Minibinder substitutions against a bacterial NAD(P)-binding domain-containing protein

Target sequence: MGGQADQAALNIVASMQKQHVKRLIFITSIGIYDEIPGKFGEWNNQMIGESLEPYRQAAATIEASDLDYTILRPAWLTDKNEVDYETTQKGEPFKGTEVSRKSVADYVTNIISNPETDVRASVGLDKPGTNGDKPSFY

Starting binder: MRVYKNGKLVPVDDDLEELKELLEDIEVGDVYAIDLDGRNVIVIPEFYYDYDIEVDEDGNAVPVEV

Predicted structure:
């Protein structure tokens, strides 16, 4: 459960370097930097903390590479038909508990279209106003 | 633009809305290679399987499951 993530990250980085393909968008999860404060951080760790270590290692592998990466850390995903999100950078406390799949797709499409945006960055995504101890649907 | 999903070409015109719709349904284990304006971008939602990157005869990145 997630053990393949660290091995897959090593393989993809090496393969991309060999082929001179530099742009990588890795979509992972909140919590890989212990960036979630308070009760939401505690809840998130109880729910998925066991799964985070391979993704933490995958992110570290990507960050150590020379790839033009963006690591994307969405909050808990919803299927709401909306585009509504805010970003946080690595080193900032993560905020809201939820974000729609449509919002994540919108963000990814935007950075593909704007190639200098968030290069070598780790970006958290959440819907403003969803701060709380856990996502509304738990 | 040219989009490969897990090594298979996906018919997406130069329409960013179609790309958004595709990415809304992204699943664990998918690997996308997107060539937009000659730039190859790899999108990975969560690593689950091993992939290599190959390049086809037109210069497009193609994810290949190992």
């Amino acid at each position: 459960m997630g053990g393949q993530a660290d091995q897959a990250a090593l393989n993809i980085v090496a393969s991309m370097q060999k082929q001179h393909v530099k742009r990588l968008i890795f979509i992972t999860s909140i919590g890989i930097y212990d960036e979630i404060p308070g009760k939401f951080g505690e809840w998130n760790n109880q729910m998925i903390g066991e799964s985070l270590e391979p993704y933490r290692q995958a992110a570290a592998t990507i960050e150590a590479s020379d790839l033009d990466y963006t690591i994307l850390r969405p909050a808990w995903l919803t299927d709401k038909n909306e585009v509504d999100y805010e970003t946080t950078q690595k080193g900032e406390p993560f905020k809201g508990t939820e974000v729609s799949r449509k919002s994540v797709a919108d963000y990814v499409t935007n950075i593909i279209s704007n190639p200098e945006t968030d290069v070598r960055a780790s970006v958290g995504l959440d819907k403003p106003g969803t701060n709380g101890d856990k996502p509304s649907f738990y | 633009m040219r989009v490969y999903k897990n090594g298979k070409l996906v018919p997406v015109d130069d329409d960013l809305e179609e790309l958004k719709e595709l990415l809304e349904d992204i699943e664990v284990g998918d690997v996308y290679a997107i060539d937009l304006d000659g730039r190859n971008v790899i999108v990975i939602p969560e690593f689950y399987y091993d992939y290599d990157i190959e390049v086809d005869e037109d210069g497009n990145a193609v994810p290949v499951e190992v």

All structures and binding outcomes here are computed predictions, not measurements.

1. What do the binder loop substitutions E46Q and D50N do? They are predicted to be tolerated, and the starting design remains the running best. Q46 still lies against target Y55 and adds a backbone hydrogen bond with target I27, while N50 settles against target A8. Neither negative charge seems essential.

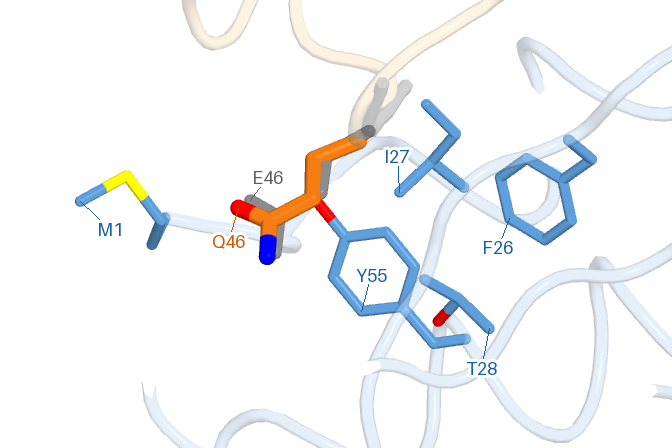
E46Q near target M1, F26, I27, T28 and Y55, with the old side chain gray, the new one orange and target residues blue. Dashes in these pictures mark polar contacts in a single prediction; the text goes by what most predictions agree on, which may be fewer bonds.

2. How does the binder fare with Y51F and E54Q in strand 4? The prediction is neutral, so neither is kept. Residue 51 only grazes target I12 with or without its hydroxyl, and residue 54 loses a marginal contact with target Q19.

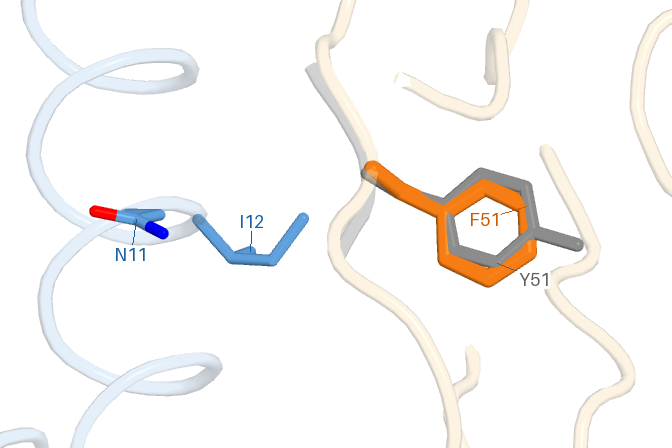
Y51F beside target N11 and I12.

3. What about L19V in helix 1 with Y49V in a loop? Both are predicted to be tolerated, leaving the running best unchanged. Like the larger residues they replace, V19 only brushes target T109 and I112, and V49 target A8, so there is probably little packing to lose.

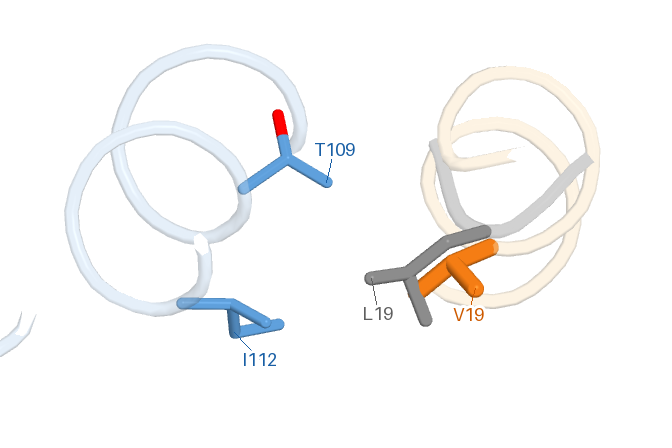
L19V with target T109 and I112.

4. What follows from P45N in strand 3? It is predicted to be advantageous and becomes the running best. Proline hardly reaches target I27, whereas asparagine rests against it, as binder V43 now does too. Removing proline's backbone constraint may help this strand fit alongside the target's strand.

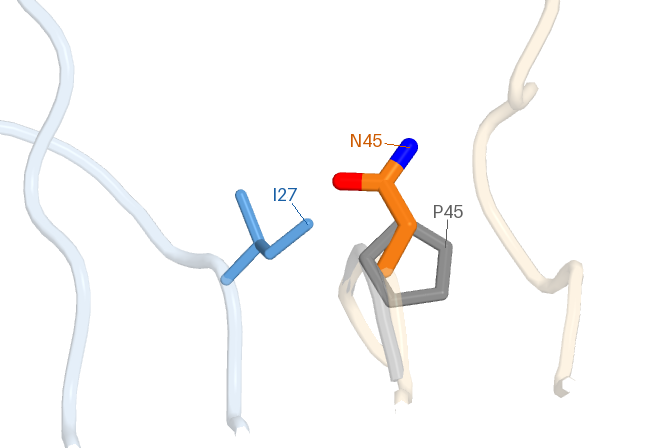
P45N next to target I27.

5. Does E54N in strand 4 change anything? The substitution is predicted to be tolerated and is not kept. Glutamate only skims target S15, and the shorter asparagine has no lasting partner, suggesting that this side chain contributes little.

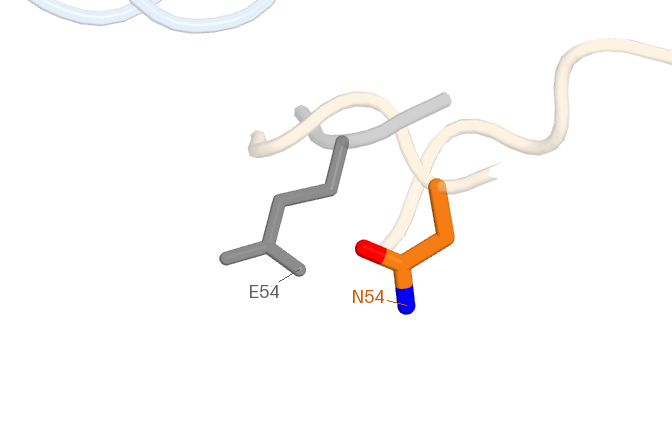
E54N, with the old binder laid onto the new pose and no target residue near enough to draw.

6. What happens with L36I in strand 2 and I42M in strand 3? The predicted effect is neutral, and the running best stands. I36 still meets target I112. M42 loses target V21 but retains packing with target M16 and L24 and backbone hydrogen bonds with R23 and I25, which may be why another hydrophobic side chain serves.

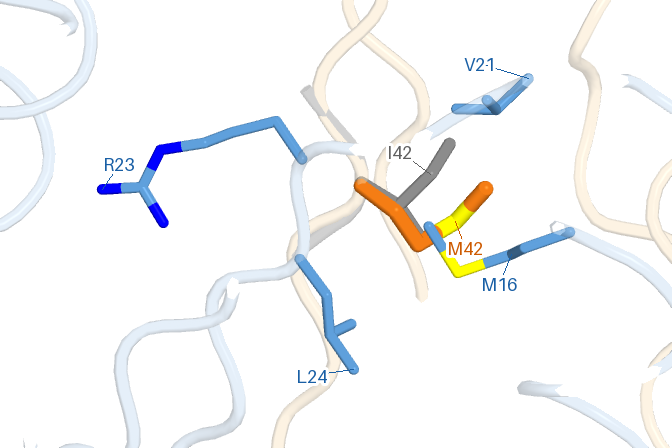
I42M among target M16, V21, R23 and L24.

7. How does K20R in helix 1 compare? Arginine is predicted to be tolerated, but lysine stays. Both positive side chains form a salt bridge with target D106 and touch T109. Arginine's extra contact with target A105 brings no evident benefit.

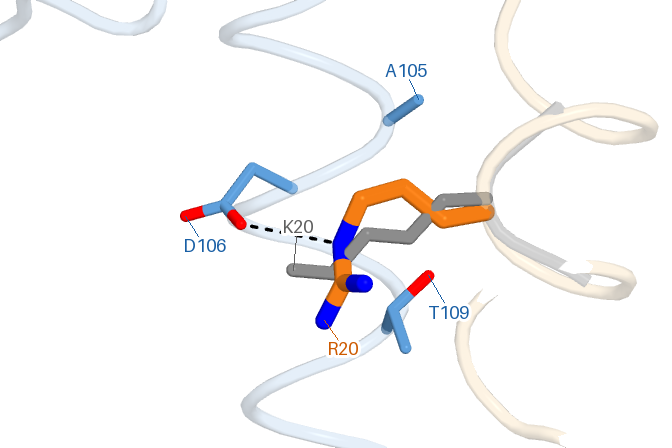
K20R with target A105, D106 and T109.

8. What comes of Y48E in a loop with D52V in strand 4? The pair is predicted to be advantageous and is carried forward. Residue 48 has no stable target contact in either form. V52 stays against target N11 but cannot make aspartate's hydrogen bond to it. The contacts do not explain the gain, and neither substitution can be credited alone.

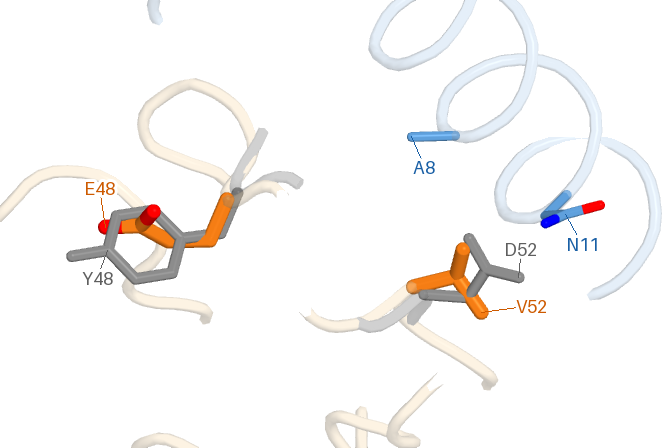
D52V and Y48E, with target A8 and N11.

9. What is the effect of E24A in helix 1 with F47H in a loop? Together they are predicted to be severely damaging and are discarded. F47 nestles against target A5, A8, A9 and F26, whereas the smaller, more polar histidine merely grazes target Y55. A24 keeps target K102 but loses R101. Vacating the hydrophobic patch is a likely cause, though E24A may contribute.

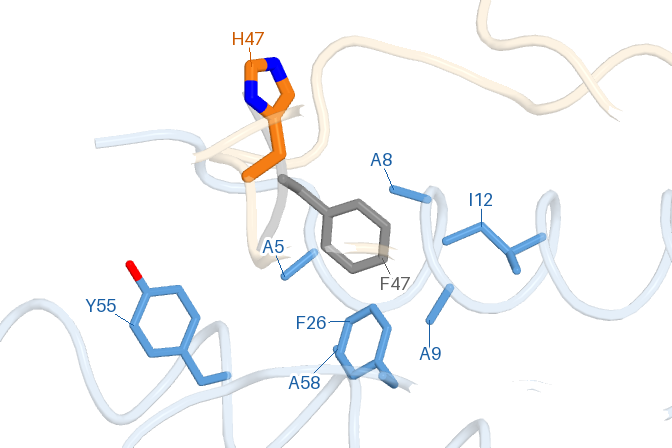
F47H with target A5, A8, A9, I12, F26, Y55 and A58.

10. Where does N40H in strand 3 leave the design? It is predicted to be tolerated, with no change of running best. Asparagine lightly touches target V21 and R23, and the histidine ring sits more firmly on V21, apparently too small an addition to matter.

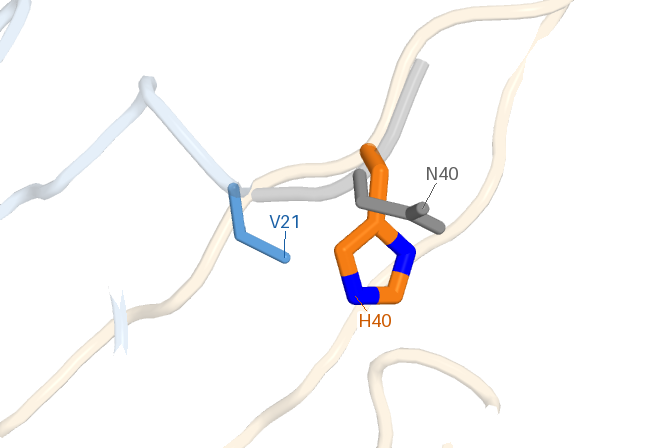
N40H beside target V21.

11. What does the loop substitution Y49D do? The prediction is neutral, so tyrosine remains. Its packing against target M1 and Q4 gives way to a hydrogen bond from aspartate to the backbone of target G3, perhaps an even trade.

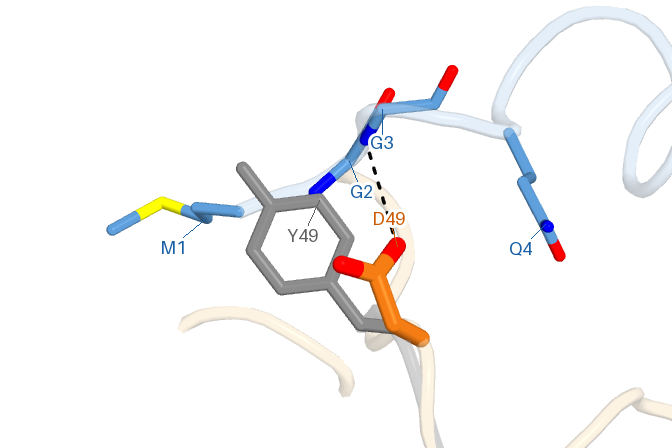
Y49D near target M1, G2, G3 and Q4.

12. How does helix 1 respond to L16W and K20W? The tryptophans are predicted to be tolerated but are not adopted. W16 extends beyond target T109 to I112 and S113. W20 gives up the salt bridge with target D106 while adding contact with K102 and T109. Broader packing may offset the lost charge pair.

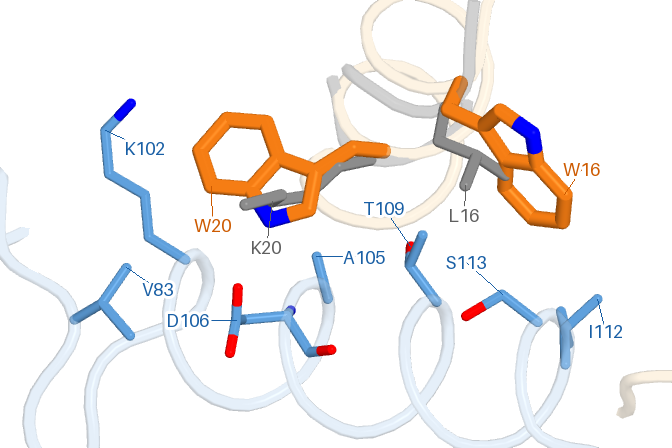
K20W and L16W with target K102, A105, D106, T109, I112 and S113.

13. What results from R39E in strand 3 with E46L in a loop? This combination is predicted to be damaging and is dropped. E39 still contacts target P115, while L46 keeps its contacts with target I27 and Y55 and adds T28. These contacts do not account for the decline. Either the charge reversal at 39 or the loss of polarity at 46 could be responsible.

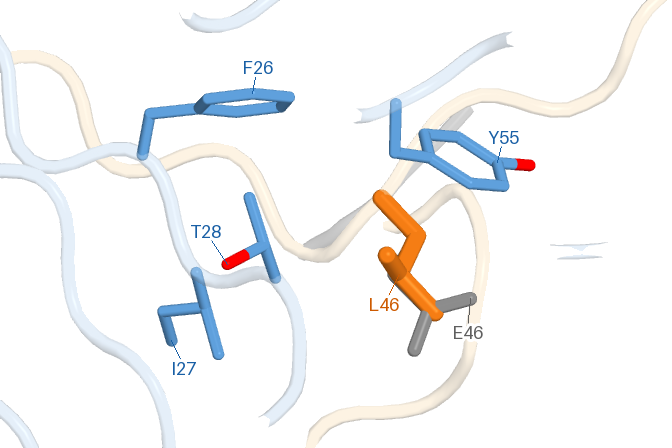
E46L with target F26, I27, T28 and Y55.

14. Does N40Q in strand 3 make a difference? Glutamine is predicted to be tolerated, and the running best holds. Despite its extra length, it makes only the same faint contacts with target V21 and R23 as asparagine.

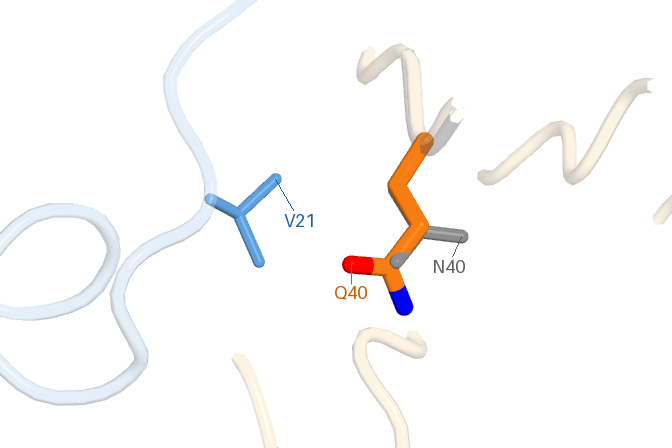
N40Q next to target V21.

15. How does a mutant with K20H in helix 1 and F47W in a loop fare? The change is predicted to be damaging and is not kept. H20 replaces the salt bridge to target D106 with hydrogen bonds. W47 leaves the patch around target A8, A9 and F26 for G2 and G3, forming backbone hydrogen bonds with target Q4 and A5. Tryptophan may be too bulky for that patch, although its effect is not isolated.

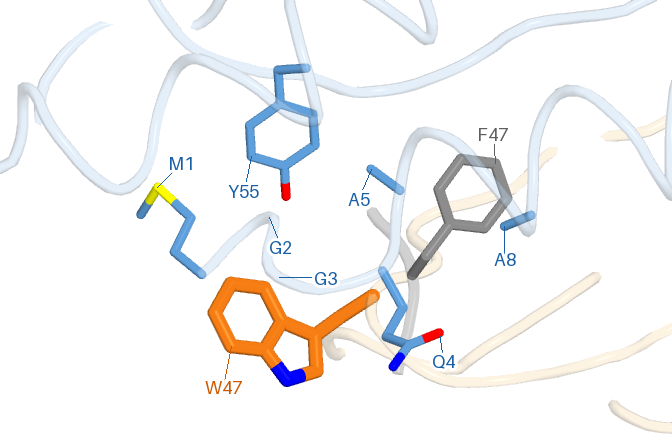
F47W with target M1, G2, G3, Q4, A5, A8 and Y55.

16. What about R39I in strand 3 with V52D in strand 4? Their predicted effect is neutral, so R39 and V52 stay. I39 preserves the contact with target P115, while D52 leaves target N11 and just brushes S15. Restoring aspartate at no apparent cost hints that valine alone does not explain the gain in mutant 8.

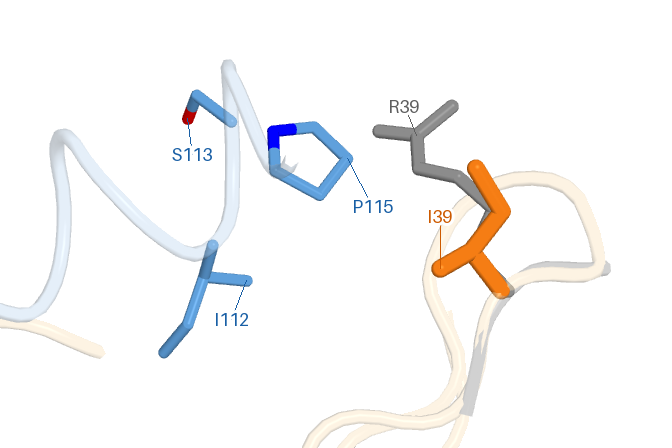
R39I near target I112, S113 and P115.

17. What do L16K in helix 1 and R39S in strand 3 bring? They are predicted to be tolerated, without displacing the running best. Residue 16 swaps packing against target T109 for a hydrogen bond to S113. The short S39 loses target P115, suggesting that this contact is dispensable.

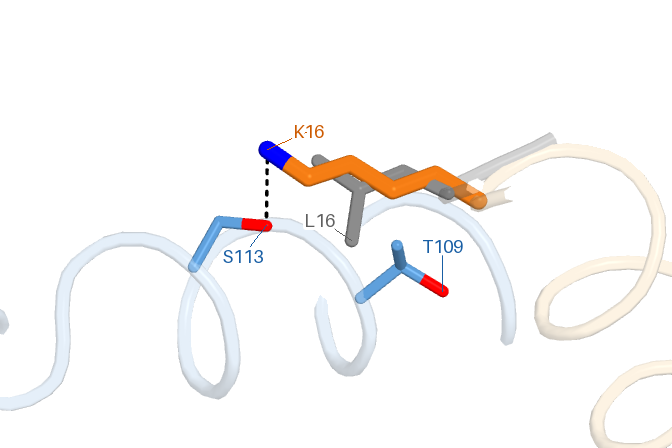
L16K with target T109 and S113.

18. What happens with R39M in strand 3 and E48D in a loop? The pair is predicted to be advantageous and gives a new running best. M39 touches target P115 as arginine does, and residue 48 still has no regular target partner. Elsewhere, binder L19 gains target I112 and binder Y49 gains target A5. The benefit may be indirect and cannot be assigned to either substitution.

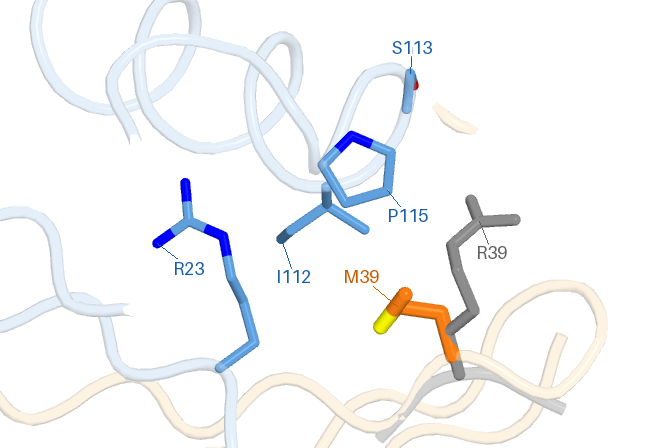
R39M with target R23, I112, S113 and P115.

Mutant 18 is the overall best, predicted to be far better than the start, from which it differs by R39M, P45N, Y48D and D52V.

Final binder: MRVYKNGKLVPVDDDLEELKELLEDIEVGDVYAIDLDGMNVIVINEFDYDYVIEVDEDGNAVPVEV

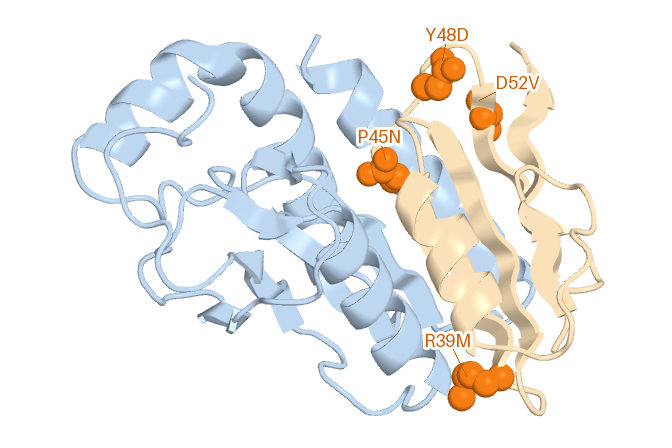
The final complex, with the target pale blue, the binder pale orange and side chains that differ from the start as orange spheres.

For this target, the predictions favor a binder strand whose backbone pairs with target R23, I25 and I27, with hydrophobic side chains at binder positions 41 to 44. Asparagine in place of proline at binder position 45 is the only gain traced to a single substitution. Binder F47 covers the nonpolar patch of target A5, A8, A9 and F26, while binder L19, L23, I34 and L36 supply aliphatic packing around target A105, V108 and I112. Binder K20 pairs with target D106, although a positive charge there does not appear indispensable.

The predictions also favor keeping binder F47, since both mutants that replace it fare worse, and avoiding R39E with E46L, though each warning rests on paired substitutions. Binder positions 16, 40, 49, 51 and 54 accept the replacements tried, and extra contact there brings no predicted advantage in itself.